Mutating a helical minibinder against a GNAT family N-acetyltransferase

The target was a GNAT family N-acetyltransferase from Hyphomicrobiales, possibly a single domain of the full protein.

Target sequence: MTPTSRPAAFAAETHDLGDLVLGPLGDDVDAIAAVLATLDPWARAGLPVEAMRRRLTRPMAATYRFALRLDGRPVGCVSLRHPFMRGPYVETIAVFPEAQRRGVARRVVEWMGREVAGEASNLWLCVTEWNTPARAAYRALGFVEIGPAPDLAVLGQTEIFMRKPLGPPIVG

Its site combined exposed aromatic and aliphatic side chains on strands and loops with several arginines and an aspartate. An 83-residue minibinder lay across this surface, meeting it mainly with two helices.

Starting binder sequence: MKTFEELKKEDLEQFRRFAKDFFLEVQDYAEENKLSEKEKKEAFARKFKAIMRFGNLALKNEGIYVMSKEEVNEILDEALKEF

In silico complex, binder last:
Amino acid sequence: MTPTSRPAAFAAETHDLGDLVLGPLGDDVDAIAAVLATLDPWARAGLPVEAMRRRLTRPMAATYRFALRLDGRPVGCVSLRHPFMRGPYVETIAVFPEAQRRGVARRVVEWMGREVAGEASNLWLCVTEWNTPARAAYRALGFVEIGPAPDLAVLGQTEIFMRKPLGPPIVG
Amino acid sequence: MKTFEELKKEDLEQFRRFAKDFFLEVQDYAEENKLSEKEKKEAFARKFKAIMRFGNLALKNEGIYVMSKEEVNEILDEALKEF
Repeated sequence: MTPTSRPAAFAAETHDLGDLVLGPLGDDVDAIAAVLATLDPWARAGLPVEAMRRRLTRPMAATYRFALRLDGRPVGCVSLRHPFMRGPYVETIAVFPEAQRRGVARRVVEWMGREVAGEASNLWLCVTEWNTPARAAYRALGFVEIGPAPDLAVLGQTEIFMRKPLGPPIVG
Repeated sequence: MKTFEELKKEDLEQFRRFAKDFFLEVQDYAEENKLSEKEKKEAFARKFKAIMRFGNLALKNEGIYVMSKEEVNEILDEALKEF
């Protein structure tokens, strides 16, 4: 018997990934919501800051949300569901423009894999069909495109459902 | 070790929770935008089809169990009773 149990995945605490730190949203909710409202796909969908704030704060079962911080300053957020189909489903990974192309999303995806190591077979996410750069980026991270899901997130838009294998199909 | 039936039960429950949350989003959208009853029914019907397709894609790719259309429909029907 190990001297300590492994903590539950995605505990609402600080997760140290080097210069990148994940933690509870805390007092950064309004600042994060304001930036998200300026970024696609939410800006393109016309979602106001108030809608983004609600999405960041609404209590929902099996949902975990973290601010992404560099040097204590928020540079994005992640929202995910766990469990979904033997592994987490990523609802949002958003990285603010000033922190892009620094491997932030990759490190978040790798962290999620570590959080569920030995327990889960999959990471799941969707990418809006027209977002060719994001689809390419997730394929480079090991995600495979499963198929189109019309009307899933936004009526009239098609999401591409993607899966990253983490291990054998059955964990046993 | 989990049996096949235990894994199937877990998959169904996880999908049920997932489906309910998408319907709650449509409910919130309908209230925020003051949709007519006709518009609200249309939004729910489109979301129902979307969630059914999404569920089938996810379950087909697990490789160890595929829910029947009946099982997916039962889950979606149960979620809809709240709306």

All structures and outcomes described here were computed, and none was measured.

In the starting model, binder F18 on helix 1 and F54 on helix 2 rested against target F84 and Y89. Binder D11, D21, D28 and E32 paired with target R86, R81, R58 and R54, respectively. Each step mutated the incumbent, meaning the best design so far, and mutations were carried forward only when the variant displaced it.

Step 1. R17P and A50R were made together. Binder R17 in helix 1 had no persistent target contact, while A50 in helix 2 lay against target D151. The variant was far inferior by the score and was discarded. It could not be placed reliably on the target. Proline may have disrupted the helix, or arginine may have crowded the interface, but the effects were not separated.

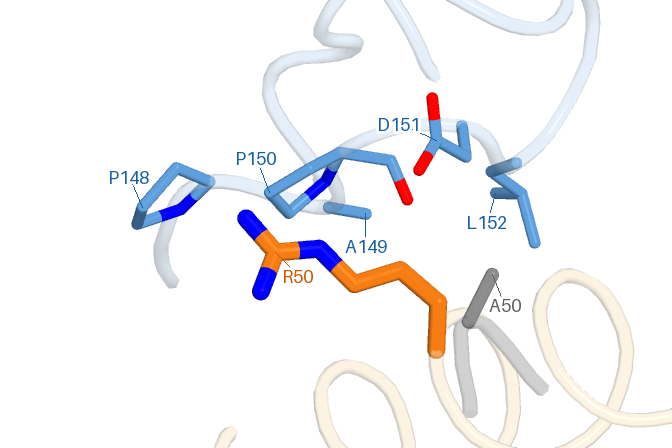
A50R laid onto the earlier pose, with the old side chain gray, the new one orange, and target residues including P150, D151 and L152 blue. Throughout, dashed lines are the polar contacts of just the one model drawn; the text follows the consensus of the predictions, so the two can differ.

Step 2. L7F enlarged a helix 1 leucine that touched target I170. The score was essentially unchanged, and leucine stayed. In a shifted pose, the phenylalanine reached target R86 as well as I170, while contacts elsewhere were both gained and lost. The extra surface apparently offered no net benefit.

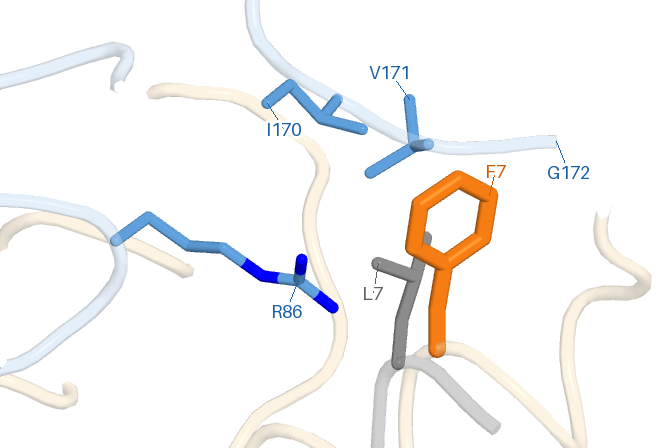
L7F beside target R86, I170, V171 and G172.

Step 3. K47Y replaced a helix 2 lysine that hydrogen-bonded to the backbone of target D151 and L152. By the score the result was inferior, so lysine was retained. Tyrosine leaned on L152 without making those bonds, and the binder moved. A flexible amine probably suited this loop's backbone better than a bulky ring did.

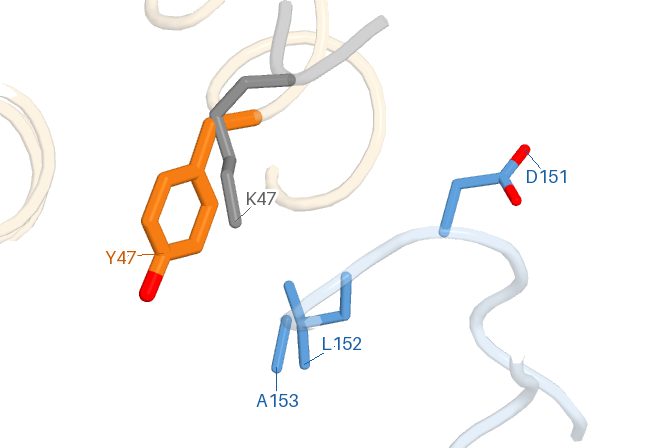
K47Y beside target D151, L152 and A153.

Step 4. F18Y added a hydroxyl to the helix 1 ring that met target F84 and Y89. This variant proved inferior by the score and was dropped. Tyrosine kept F84 and hydrogen-bonded to the backbone of target P83, but left Y89, and binder Q14 and K47 each lost a bond to the target backbone. Accommodating the hydroxyl seemingly cost more than its bond returned.

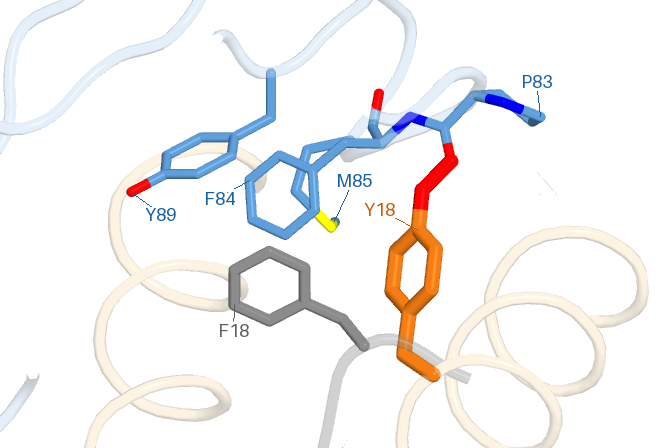
F18Y among target P83, F84, M85 and Y89.

Step 5. L57M altered a helix 2 residue lying over target I146, G147 and F161. The two designs were about level by the score, and the incumbent stood. Methionine preserved those contacts and extended to target P148 and A149, which suggested that leucine already covered the useful part of this strand surface.

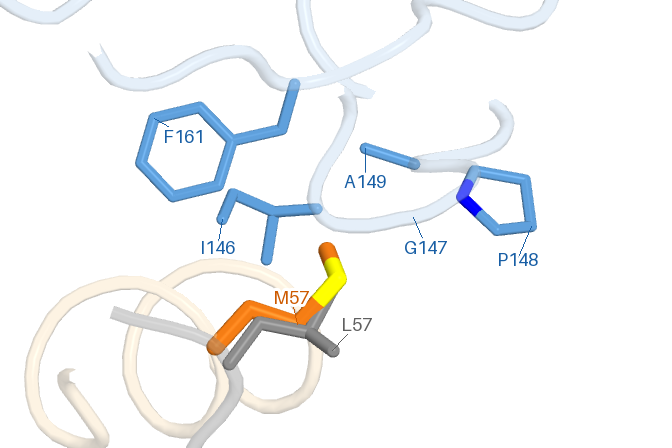
L57M with target I146 through A149 and F161.

Step 6. L7R put a charge in place of the helix 1 leucine beside target I170. The score hardly moved, and the mutation was not kept. The pose shifted, with arginine only grazing target R86, I170 and G172. Since leucine, phenylalanine and arginine fared alike, binder position 7 appeared to contribute little.

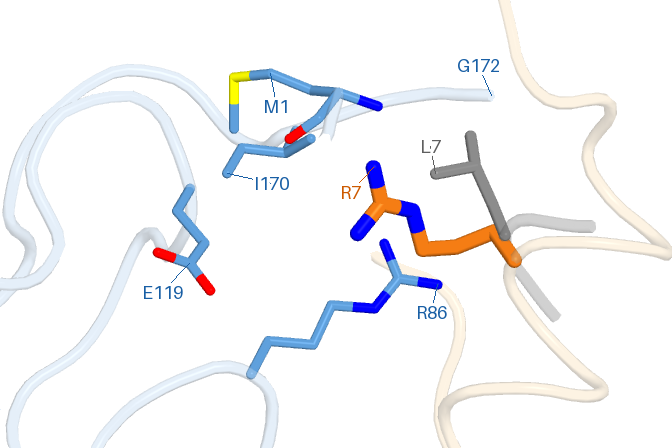
L7R near target R86, I170 and G172, with the old binder laid onto the new pose.

Step 7. Q14I replaced a helix 1 glutamine that touched target P83 and hydrogen-bonded to the backbone of M85 and R86. The variant was superior by the score and became the incumbent. Isoleucine gave up those bonds and settled against target P83 and F84, while binder N61 gained contact with target W124. The added packing may have outweighed the lost bonds.

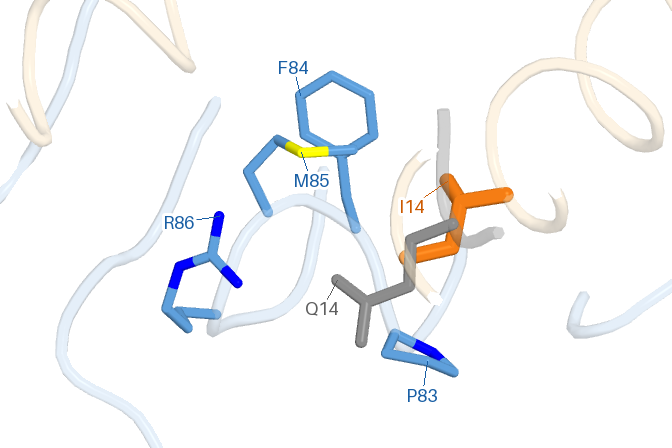
Q14I beside target P83, F84, M85 and R86.

Step 8. I14K and E25L both changed helix 1, where I14 rested on target P83 and F84 and E25 only brushed target R58. Far inferior by the score, the pair was rejected. No dependable pose emerged. Lysine may have been ill suited to a nonpolar patch near target R86, and losing an acid may have worsened the charge match, but neither mutation was tested alone.

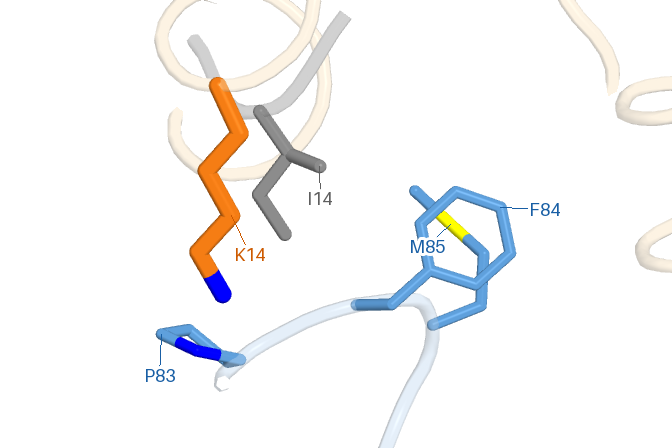
I14K laid onto the earlier pose, near target P83, F84 and M85.

Step 9. D28H was combined with F54E. Binder D28 in helix 1 formed salt bridges with target R54 and R58, and F54 in helix 2 nestled among target F84, Y89, L152 and F161. The outcome was far inferior by the score, leaving the incumbent in place. The model gave no trustworthy arrangement of the complex. Loss of the ion pairs, a charge in the hydrophobic patch, or both could have been responsible.

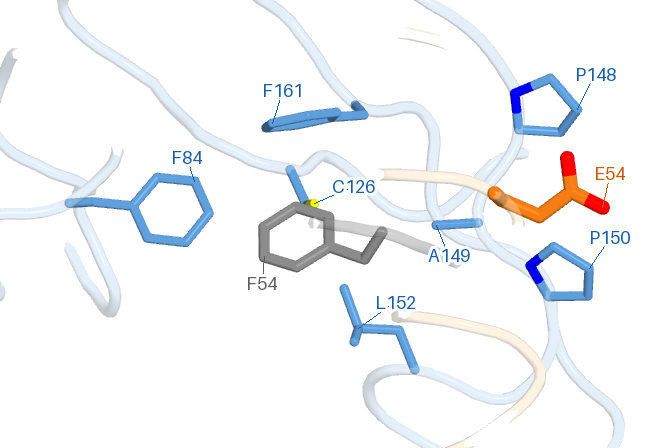
F54E laid onto the earlier pose, among target residues including F84, L152 and F161.

Step 10. F18T and D21V introduced two β-branched residues into helix 1. Binder F18 had contacted target R81, F84 and Y89, while D21 touched target M60 and formed a salt bridge with R81. The variant was inferior by the score and was set aside. In a shifted pose, threonine retained only F84, and valine touched M60 and R81 without an ion pair. Reduced aromatic packing was a plausible cause, though valine's share was unknown.

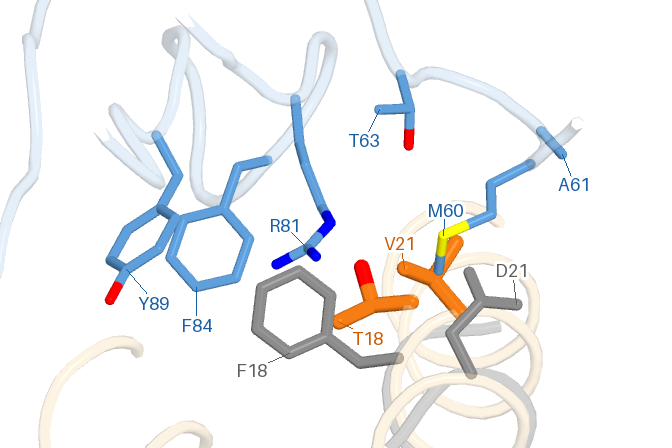
F18T and D21V with target residues including M60, R81, F84 and Y89.

Step 11. F54E was now made alone, replacing the helix 2 ring surrounded by target F84, Y89, L152 and F161. By the score it was far inferior, and phenylalanine remained. Glutamate touched only target G147 and F161, and the binder shifted. This mutation thus sufficed for a large loss, probably because a carboxylate is costly to bury and could not fill the ring's place.

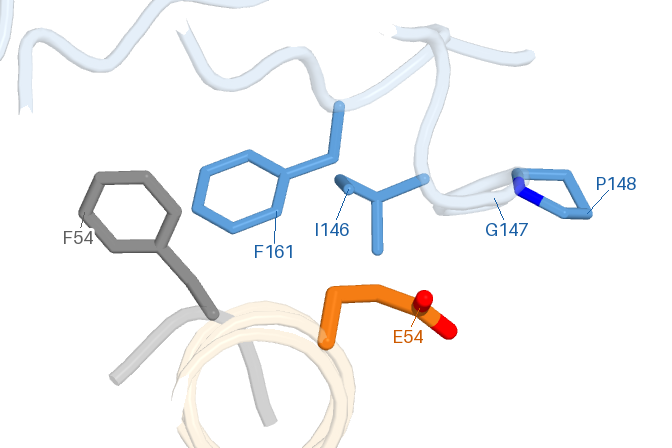
F54E near target I146, G147, P148 and F161, with the old binder laid onto the new pose.

Step 12. L59Y and E62D changed helix 2 and the following loop. Binder L59 lay on target M85, while E62 formed a salt bridge with target R86 and a hydrogen bond with N122. The double mutant came out far inferior by the score and was abandoned. Tyrosine contacted M85 and R86, whereas aspartate turned to target R163 and P169. The pose moved, and binder I14 lost target F84. Disturbed packing along this target loop was a likely cause, attributable to either mutation or both.

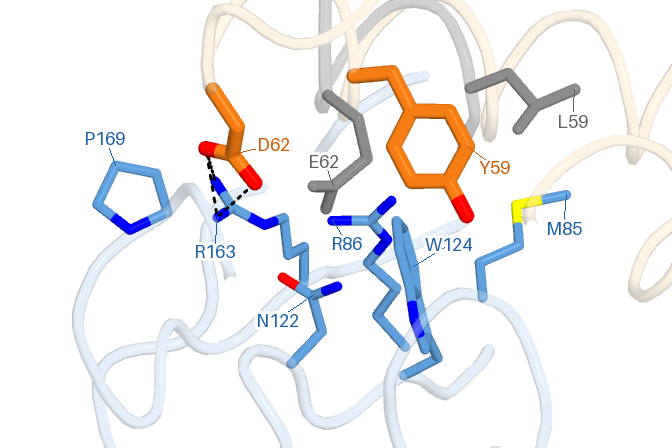
L59Y and E62D with target residues including M85, R86, R163 and P169.

Step 13. D11E in helix 1 and E62Y in the loop altered two salt-bridge partners of target R86. Binder D11 also touched target M85, and E62 bonded to target N122. The combination was inferior by the score and went no further. Glutamate preserved the bridge from position 11, while tyrosine hydrogen-bonded to R86 and lay against N122. Losing one ion pair may have mattered, although the longer acid could also have contributed.

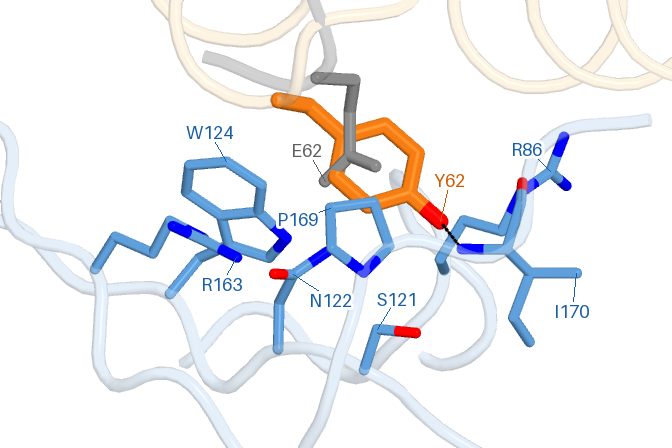
E62Y with target residues including R86, N122 and W124.

Step 14. Y65F removed the hydroxyl from a binder loop residue that had no lasting target contact. Superior by the score, this variant took over as incumbent. Phenylalanine lay against target M85 and W124, and neighboring binder I64 gained contact with W124 and a backbone hydrogen bond to target R86. Some packing by binder F54 and A58 was lost. The less polar ring presumably left water more readily, drawing the loop onto the target.

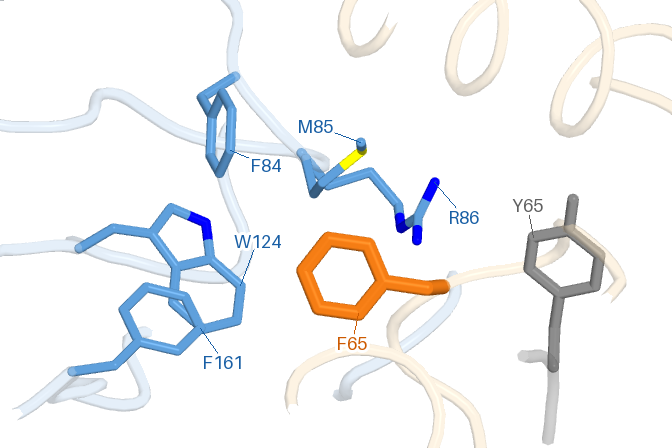
Y65F near target M85, R86 and W124, with the old binder laid onto the new pose.

Step 15. I14Q and D21S restored the original glutamine and shortened an acid to a neutral side chain in helix 1. Binder I14 had covered target P83, F84 and M85, while D21 touched target M60 and paired with R81. The variant was superior by the score, and both mutations were kept. Glutamine held P83 and F84 and hydrogen-bonded to the M85 backbone. Serine only skimmed target M60, R81 and E91, while binder L24 gained M60 and F65 lost target W124. Glutamine may now have combined packing with hydrogen bonding, or serine may have let the helix settle differently, but the contacts did not decide the matter.

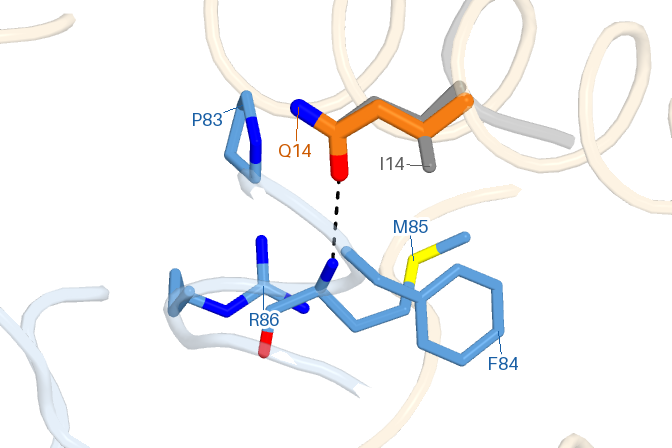
I14Q beside target P83, F84, M85 and R86.

The design from step 15 was the best overall, far superior to the start by the score, and its interface was predicted with confidence. Because position 14 had reverted, it differed from the start only by D21S and Y65F.

Final binder sequence: MKTFEELKKEDLEQFRRFAKSFFLEVQDYAEENKLSEKEKKEAFARKFKAIMRFGNLALKNEGIFVMSKEEVNEILDEALKEF

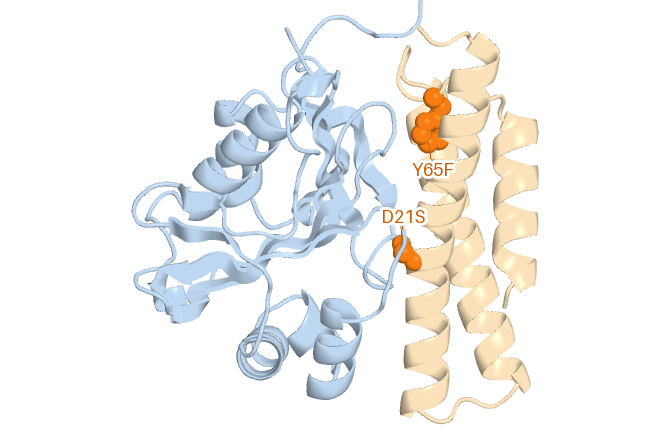
The final complex, with the target pale blue, the binder pale orange, and the side chains that differ from the start as orange spheres.

The predictions favored a hydrophobic center, with binder F18 and F54 covering target F84, Y89, L152 and F161 between them, and binder F65 on target M85. Phenylalanine was preferred to tyrosine at both 18 and 65, whereas leucine and methionine served equally at 57. Around this center, the favored models kept binder K47 at the backbone of target D151 and L152, D11 at target R86, and E25, D28 and E32 opposite target R54, R55 and R58. Binder position 14 took isoleucine or glutamine according to context, reaching target F84 in each improved design. Position 7 was tolerant, and the salt bridge from position 21 was dispensable in the final setting.

The predictions disfavored glutamate at binder position 54 most clearly, and also tyrosine at 18 or 47. Proline in helix 1, arginine at 50, lysine at 14 and replacement of E62 appeared only in unsuccessful pairs, so the case against each was less certain.